# Mutations in a minibinder against a PemK/MazF family toxin

The target is a type II toxin-antitoxin system PemK/MazF family toxin from Eubacteriales.

Target sequence: MKKKDKDKRYCRGDLVWVDLGHHFEKHVQAGRRLCLIVSTDKGNNTVFTVMPGTSKLEKADFPVHVTVRKYDTKGGMAKTTVFMAEQLVTVDRQDILMKVGCVNKDSGVMEKINSVIKRQLEIE

Starting binder sequence: NPFLSSGESQDQIFDENMAEIAKEYLEWLENGQKGGKFDPSKEYMVEFVLYLLENDPEFAKRAAEIKAAQ

All structures and outcomes here are computed predictions, not measurements.

## D11E

Briefly, what is D11E predicted to do to binding?

Result: Impair it greatly. In the binder's first helix, Asp11 touches target Gly31 and holds target Arg32 through a salt bridge and a hydrogen bond to its backbone. The mutant cannot be placed reliably on the target. Glutamate keeps the charge, so its extra length probably spoils the geometry.

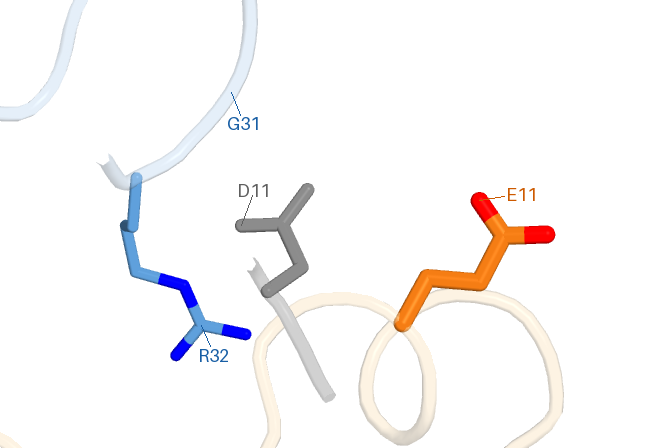
D11E overlaid on the earlier pose by target Gly31 and Arg32, with the old side chain gray, the new orange and target residues blue. In every panel, a dashed line is a polar contact in that particular model; a bond that most other predictions lack is treated as absent in the text.

## E47R

Is the predicted effect of E47R on affinity positive, negative, or null?

Result: Strongly negative. Glu47, in the binder's second helix, forms a salt bridge with target Lys8 and rests against target Met98. With arginine, no dependable binding mode emerges, plausibly because the reversed charge repels that lysine.

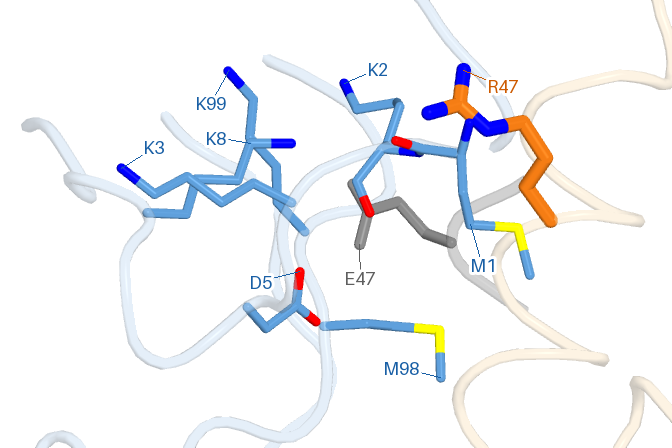
E47R overlaid on the earlier pose near target Lys8, Met98 and Lys99.

## F48D

Is modelled binding worse or better with F48D?

Result: Far worse. Phe48, in the binder's second helix, covers target Met98 and Val100. The aspartate mutant finds no convincing fit, probably because burying a charge against these nonpolar side chains is costly.

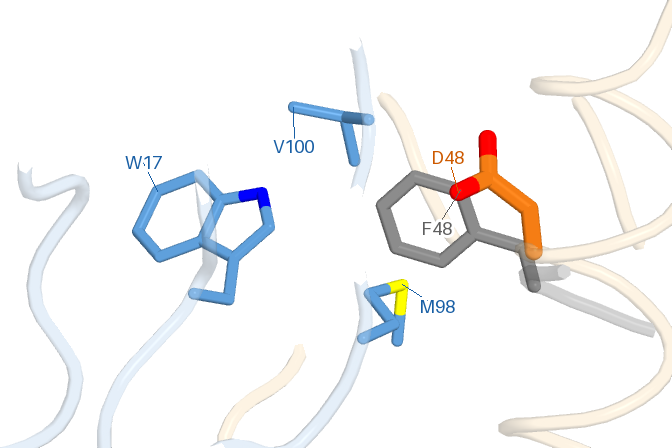
F48D overlaid on the earlier pose beside target Trp17, Met98 and Val100.

## N17Q

Is N17Q predicted to make the binder less effective?

Result: No, more effective. Asn17, in the binder's first helix, only grazes target Trp17 and Ala78. Glutamine hydrogen-bonds to the backbone of target Gly76, presumably thanks to its longer reach. Binder Glu8 also gains contacts with target Gln29, Ala30 and Lys59, which may contribute. This mutant becomes the current lead.

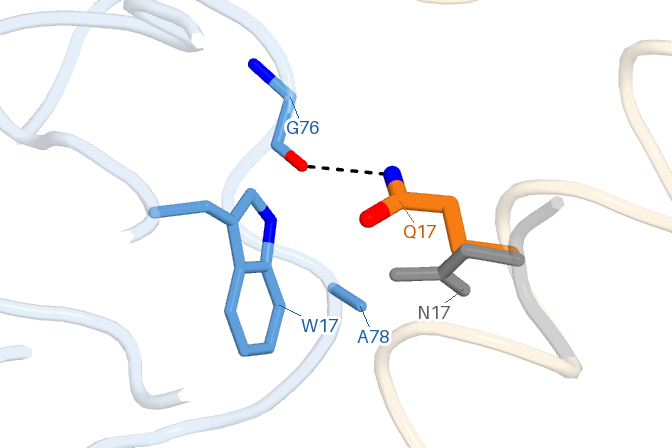
N17Q with target Trp17, Gly76 and Ala78.

## F14V

Is F14V expected to improve, impair, or maintain binding?

Result: Likely to impair it severely. Phe14, in the binder's first helix, nestles among target Trp17, Arg32, Leu97 and Met98. With valine, the binder's placement becomes uncertain, suggesting that a small side chain cannot span this patch.

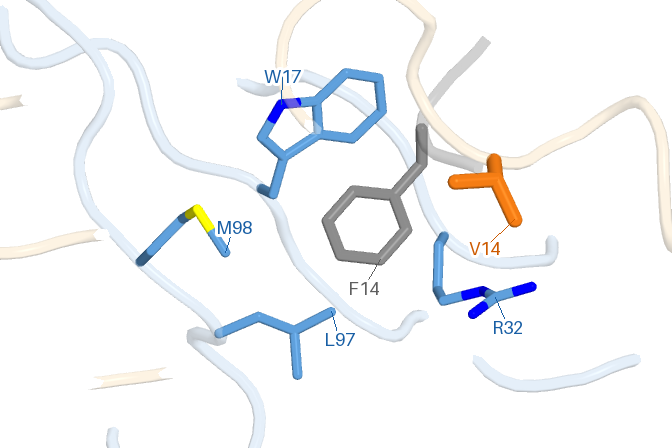
F14V overlaid on the earlier pose among target Trp17, Arg32, Leu97 and Met98.

## Y44E

Is predicted complex formation favoured or disfavoured by Y44E?

Result: Disfavoured. Tyr44, in the binder's second helix, lies across target Gly75, Gly76 and Val100. Glutamate loses the Gly76 contact and the binder shifts. A flat ring probably suits this glycine loop better, and a new salt bridge from binder Glu43 to target Lys8 appears not to compensate.

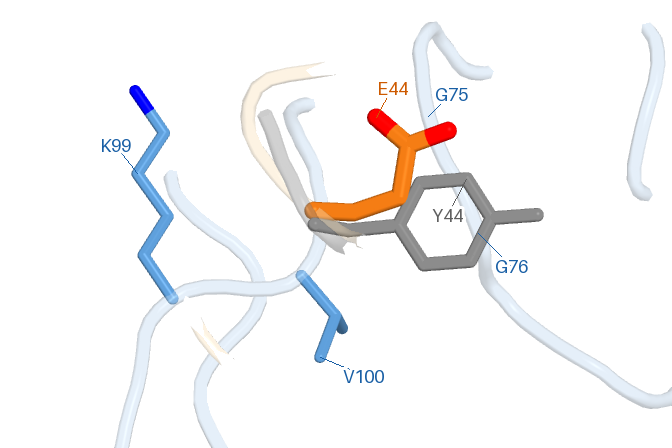
Y44E beside target Gly75, Gly76 and Val100.

## F48M

In short, what does F48M do to computed binding?

Result: It has little effect. Methionine keeps the packing against target Met98 and Val100. The binder shifts, its Gln17 gaining a hydrogen bond to target Trp17 and its Glu8 losing bonds to target Ala30 and Arg33. These changes may offset each other. The current lead keeps Phe48.

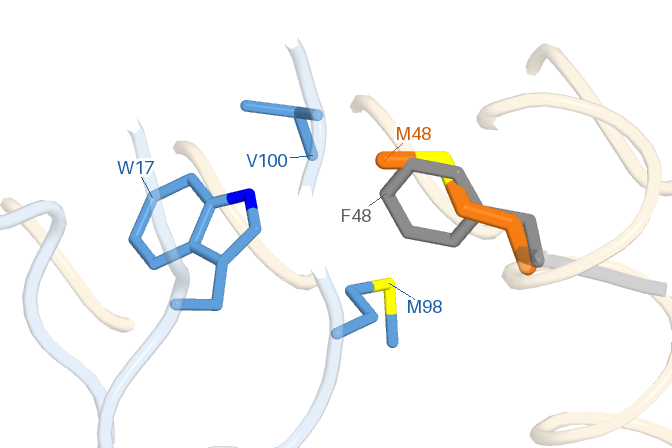
F48M with target Trp17, Met98 and Val100.

## F14I

Is the effect of F14I on predicted affinity positive, negative, or null?

Result: Strongly negative. No reliable complex emerges once isoleucine replaces the ring lying against target Trp17, Arg32, Leu97 and Met98. Like valine, isoleucine is nonpolar, so binder position 14 seems to need aromatic size or shape as well.

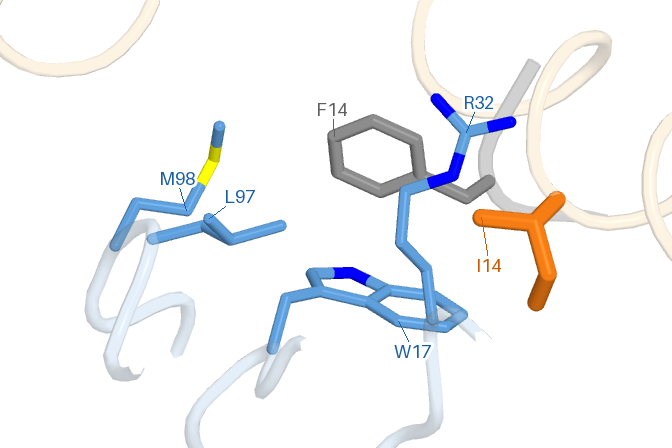
F14I overlaid on the earlier pose among target Trp17, Arg32, Leu97 and Met98.

## Q17V

Is predicted binding worse or better with Q17V?

Result: Worse. Valine touches target Trp17, but its side chain cannot hydrogen-bond to target Gly76. The binder shifts, and its Glu8 loses the contacts gained with N17Q. Nonpolar packing seems a poor substitute for the long amide.

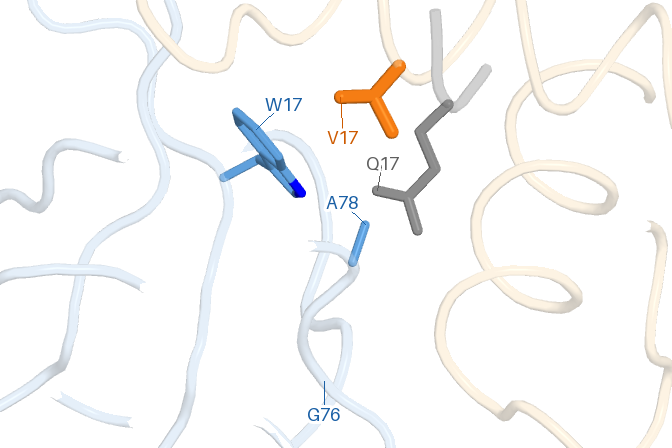
Q17V near target Trp17, Gly76 and Ala78.

## F48L

Is F48L expected to make the binder less effective?

Result: No, more effective. Leucine still meets target Met98 and Val100. Binder Gln17 gains a hydrogen bond to target Trp17, while binder Phe14 loses touch with target Met98. F48M gains the same bond without benefit, so leucine's compact shape may also matter. The current lead is now N17Q/F48L.

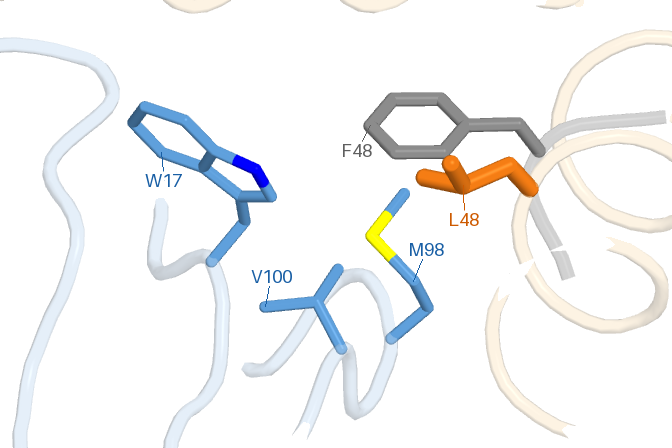
F48L beside target Trp17, Met98 and Val100.

## Y51I

Should Y51I be expected to improve, impair, or maintain binding?

Result: Likely to impair it greatly. Tyr51, in the binder's second helix, covers target Leu97 and Met98, whereas isoleucine reaches only Met98. The binder shifts, its Phe3 leaving target Val64 and its Glu8 leaving target Arg33. The ring's reach may help hold the binder in place.

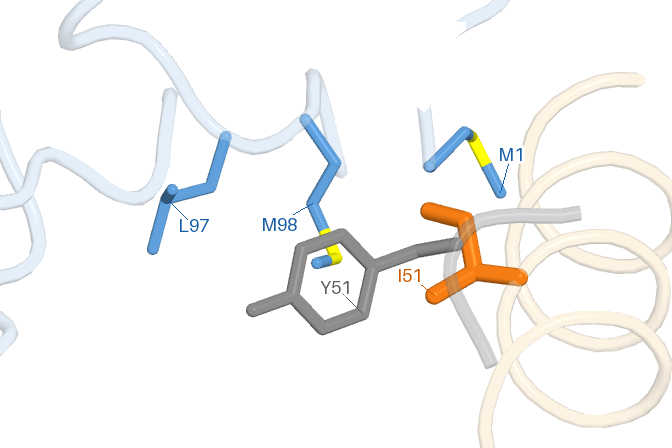
Y51I with target Met1, Leu97 and Met98.

## S6W

Is modelled complex formation favoured or disfavoured by S6W?

Result: Neither; it is about the same. Ser6, in a binder loop, makes a backbone hydrogen bond with target Lys59. Tryptophan instead leans on target Met84 and Gln87 as the binder shifts, apparently an even trade. The current lead keeps Ser6.

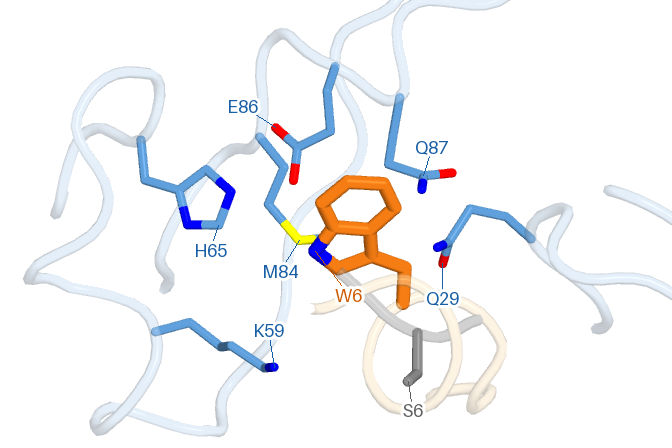
S6W near target Lys59, Met84 and Gln87.

## D11Y

Briefly, how does D11Y affect predicted binding?

Result: It impairs it severely. Tyrosine cannot reproduce the salt bridge from binder Asp11 to target Arg32, and the mutant has no trustworthy placement. Together with D11E, this suggests that the site needs both negative charge and a short side chain.

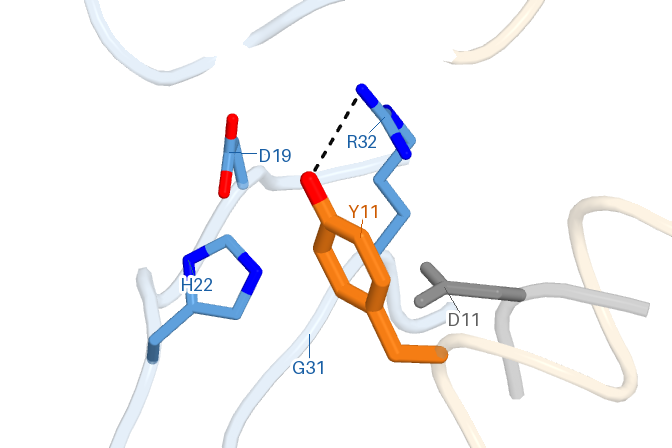
D11Y overlaid on the earlier pose near target Asp19, His22, Gly31 and Arg32.

## P2Y

Is the computed effect of P2Y on affinity positive, negative, or null?

Result: Essentially null. Pro2, in the binder's N-terminal loop, touches target Pro63, while tyrosine finds no lasting partner. Binder Phe3 also parts from target Val64, so these contacts seem dispensable. The current lead keeps Pro2.

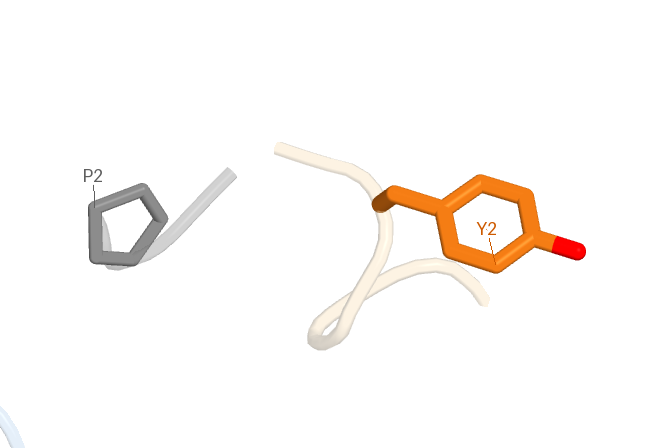
P2Y with the old binder overlaid on the new pose and no target residue near enough to draw.

## Y44R

Is binding predicted to be worse or better with Y44R?

Result: Far worse. Arginine still touches target Gly75, Gly76 and Val100, though the binder shifts and loses contacts with target Val64 and Arg33. The local contacts do not explain so large a drop. With Y44E, it suggests that a neutral ring suits this site better than either charge.

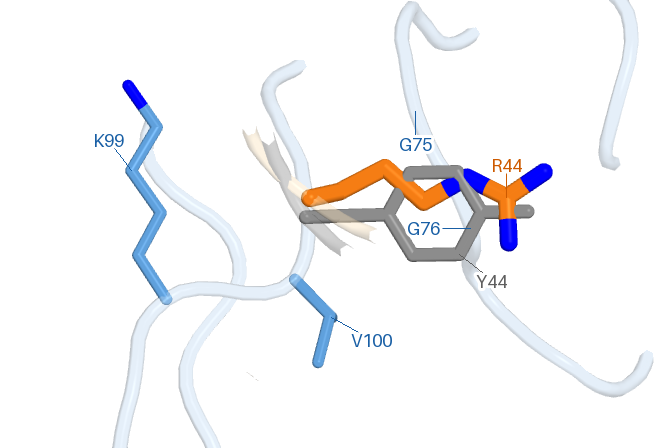
Y44R beside target Gly75, Gly76, Lys99 and Val100.

## L48I

Does L48I render the modelled binder less effective?

Result: No, more effective. Isoleucine meets target Met98 and Val100 just as leucine does, so the contacts do not explain the gain. Branching nearer the backbone may fit this surface more closely. The current lead becomes N17Q/F48I.

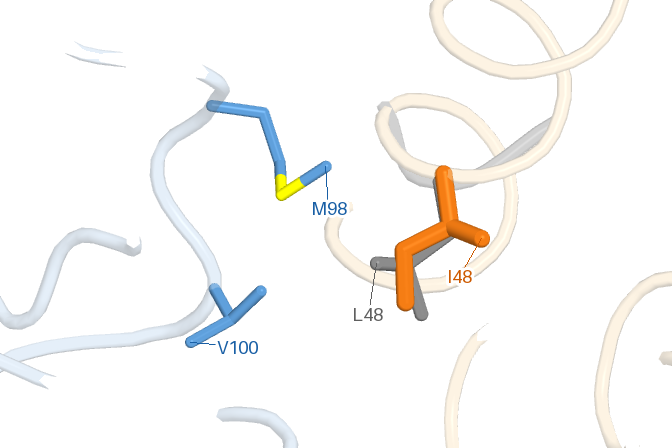
L48I with target Met98 and Val100.

## E47N

Is computed complex formation favoured or disfavoured by E47N?

Result: Favoured. Asparagine gives up the salt bridge to target Lys8, stays against target Met98 and hydrogen-bonds to the backbone of target Lys99. The binder shifts, bringing its Gln10 against target Thr54. The backbone bond may be worth more here than the charge pair. E47N joins the current lead.

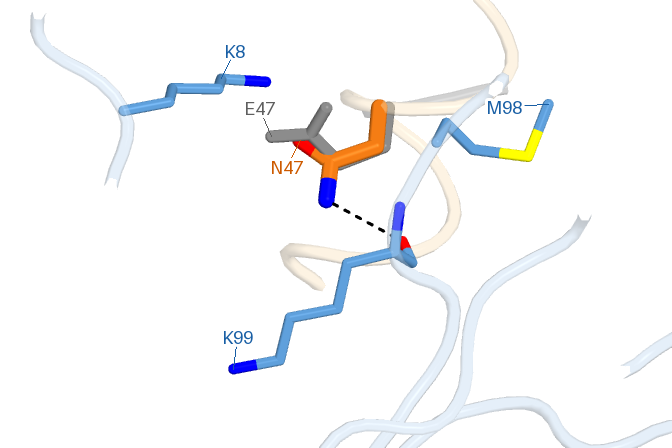
E47N near target Lys8, Met98 and Lys99.

## N17Q/E47N/F48I

The best design in the series carries N17Q/E47N/F48I. It is predicted to bind far better than the starting binder, and its interface is modelled with confidence.

Final binder sequence: NPFLSSGESQDQIFDEQMAEIAKEYLEWLENGQKGGKFDPSKEYMVNIVLYLLENDPEFAKRAAEIKAAQ

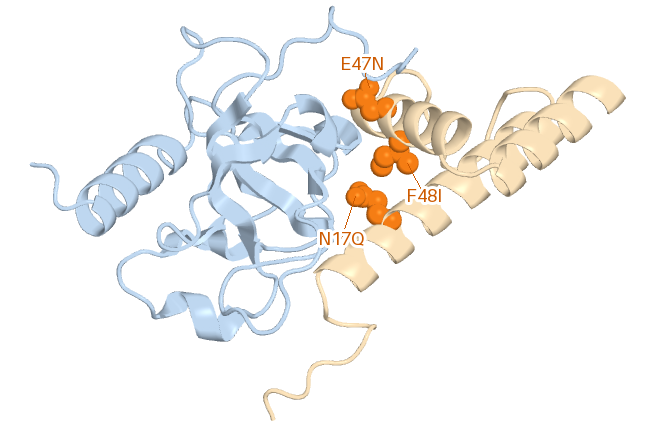
The whole final complex, with the target pale blue, the binder pale orange and the N17Q/E47N/F48I side chains as orange spheres.

## What does this target want from a binder?

On the binder's first helix, the predictions favour a short acid, Asp11, against target Arg32, and an aromatic Phe14 among target Trp17, Arg32 and Leu97. Binder position 17 does best with glutamine, an amide long enough to reach the backbone of target Gly76.

On the second helix, they favour binder Tyr44 over the target's glycine loop and binder Tyr51 over target Leu97 and Met98. Between them, a neutral Asn47 bonds to the target backbone. Binder position 48 prefers a branched nonpolar side chain against target Met98 and Val100, with isoleucine ahead of leucine and leucine ahead of phenylalanine or methionine.

The predictions argue against lengthening binder Asp11, replacing the rings at 14 or 51 with smaller branched side chains, and placing a charge at 44, an acid at 48 or a positive charge at 47. The aromatic replacements at binder loop positions 2 and 6 are tolerated but bring no predicted gain.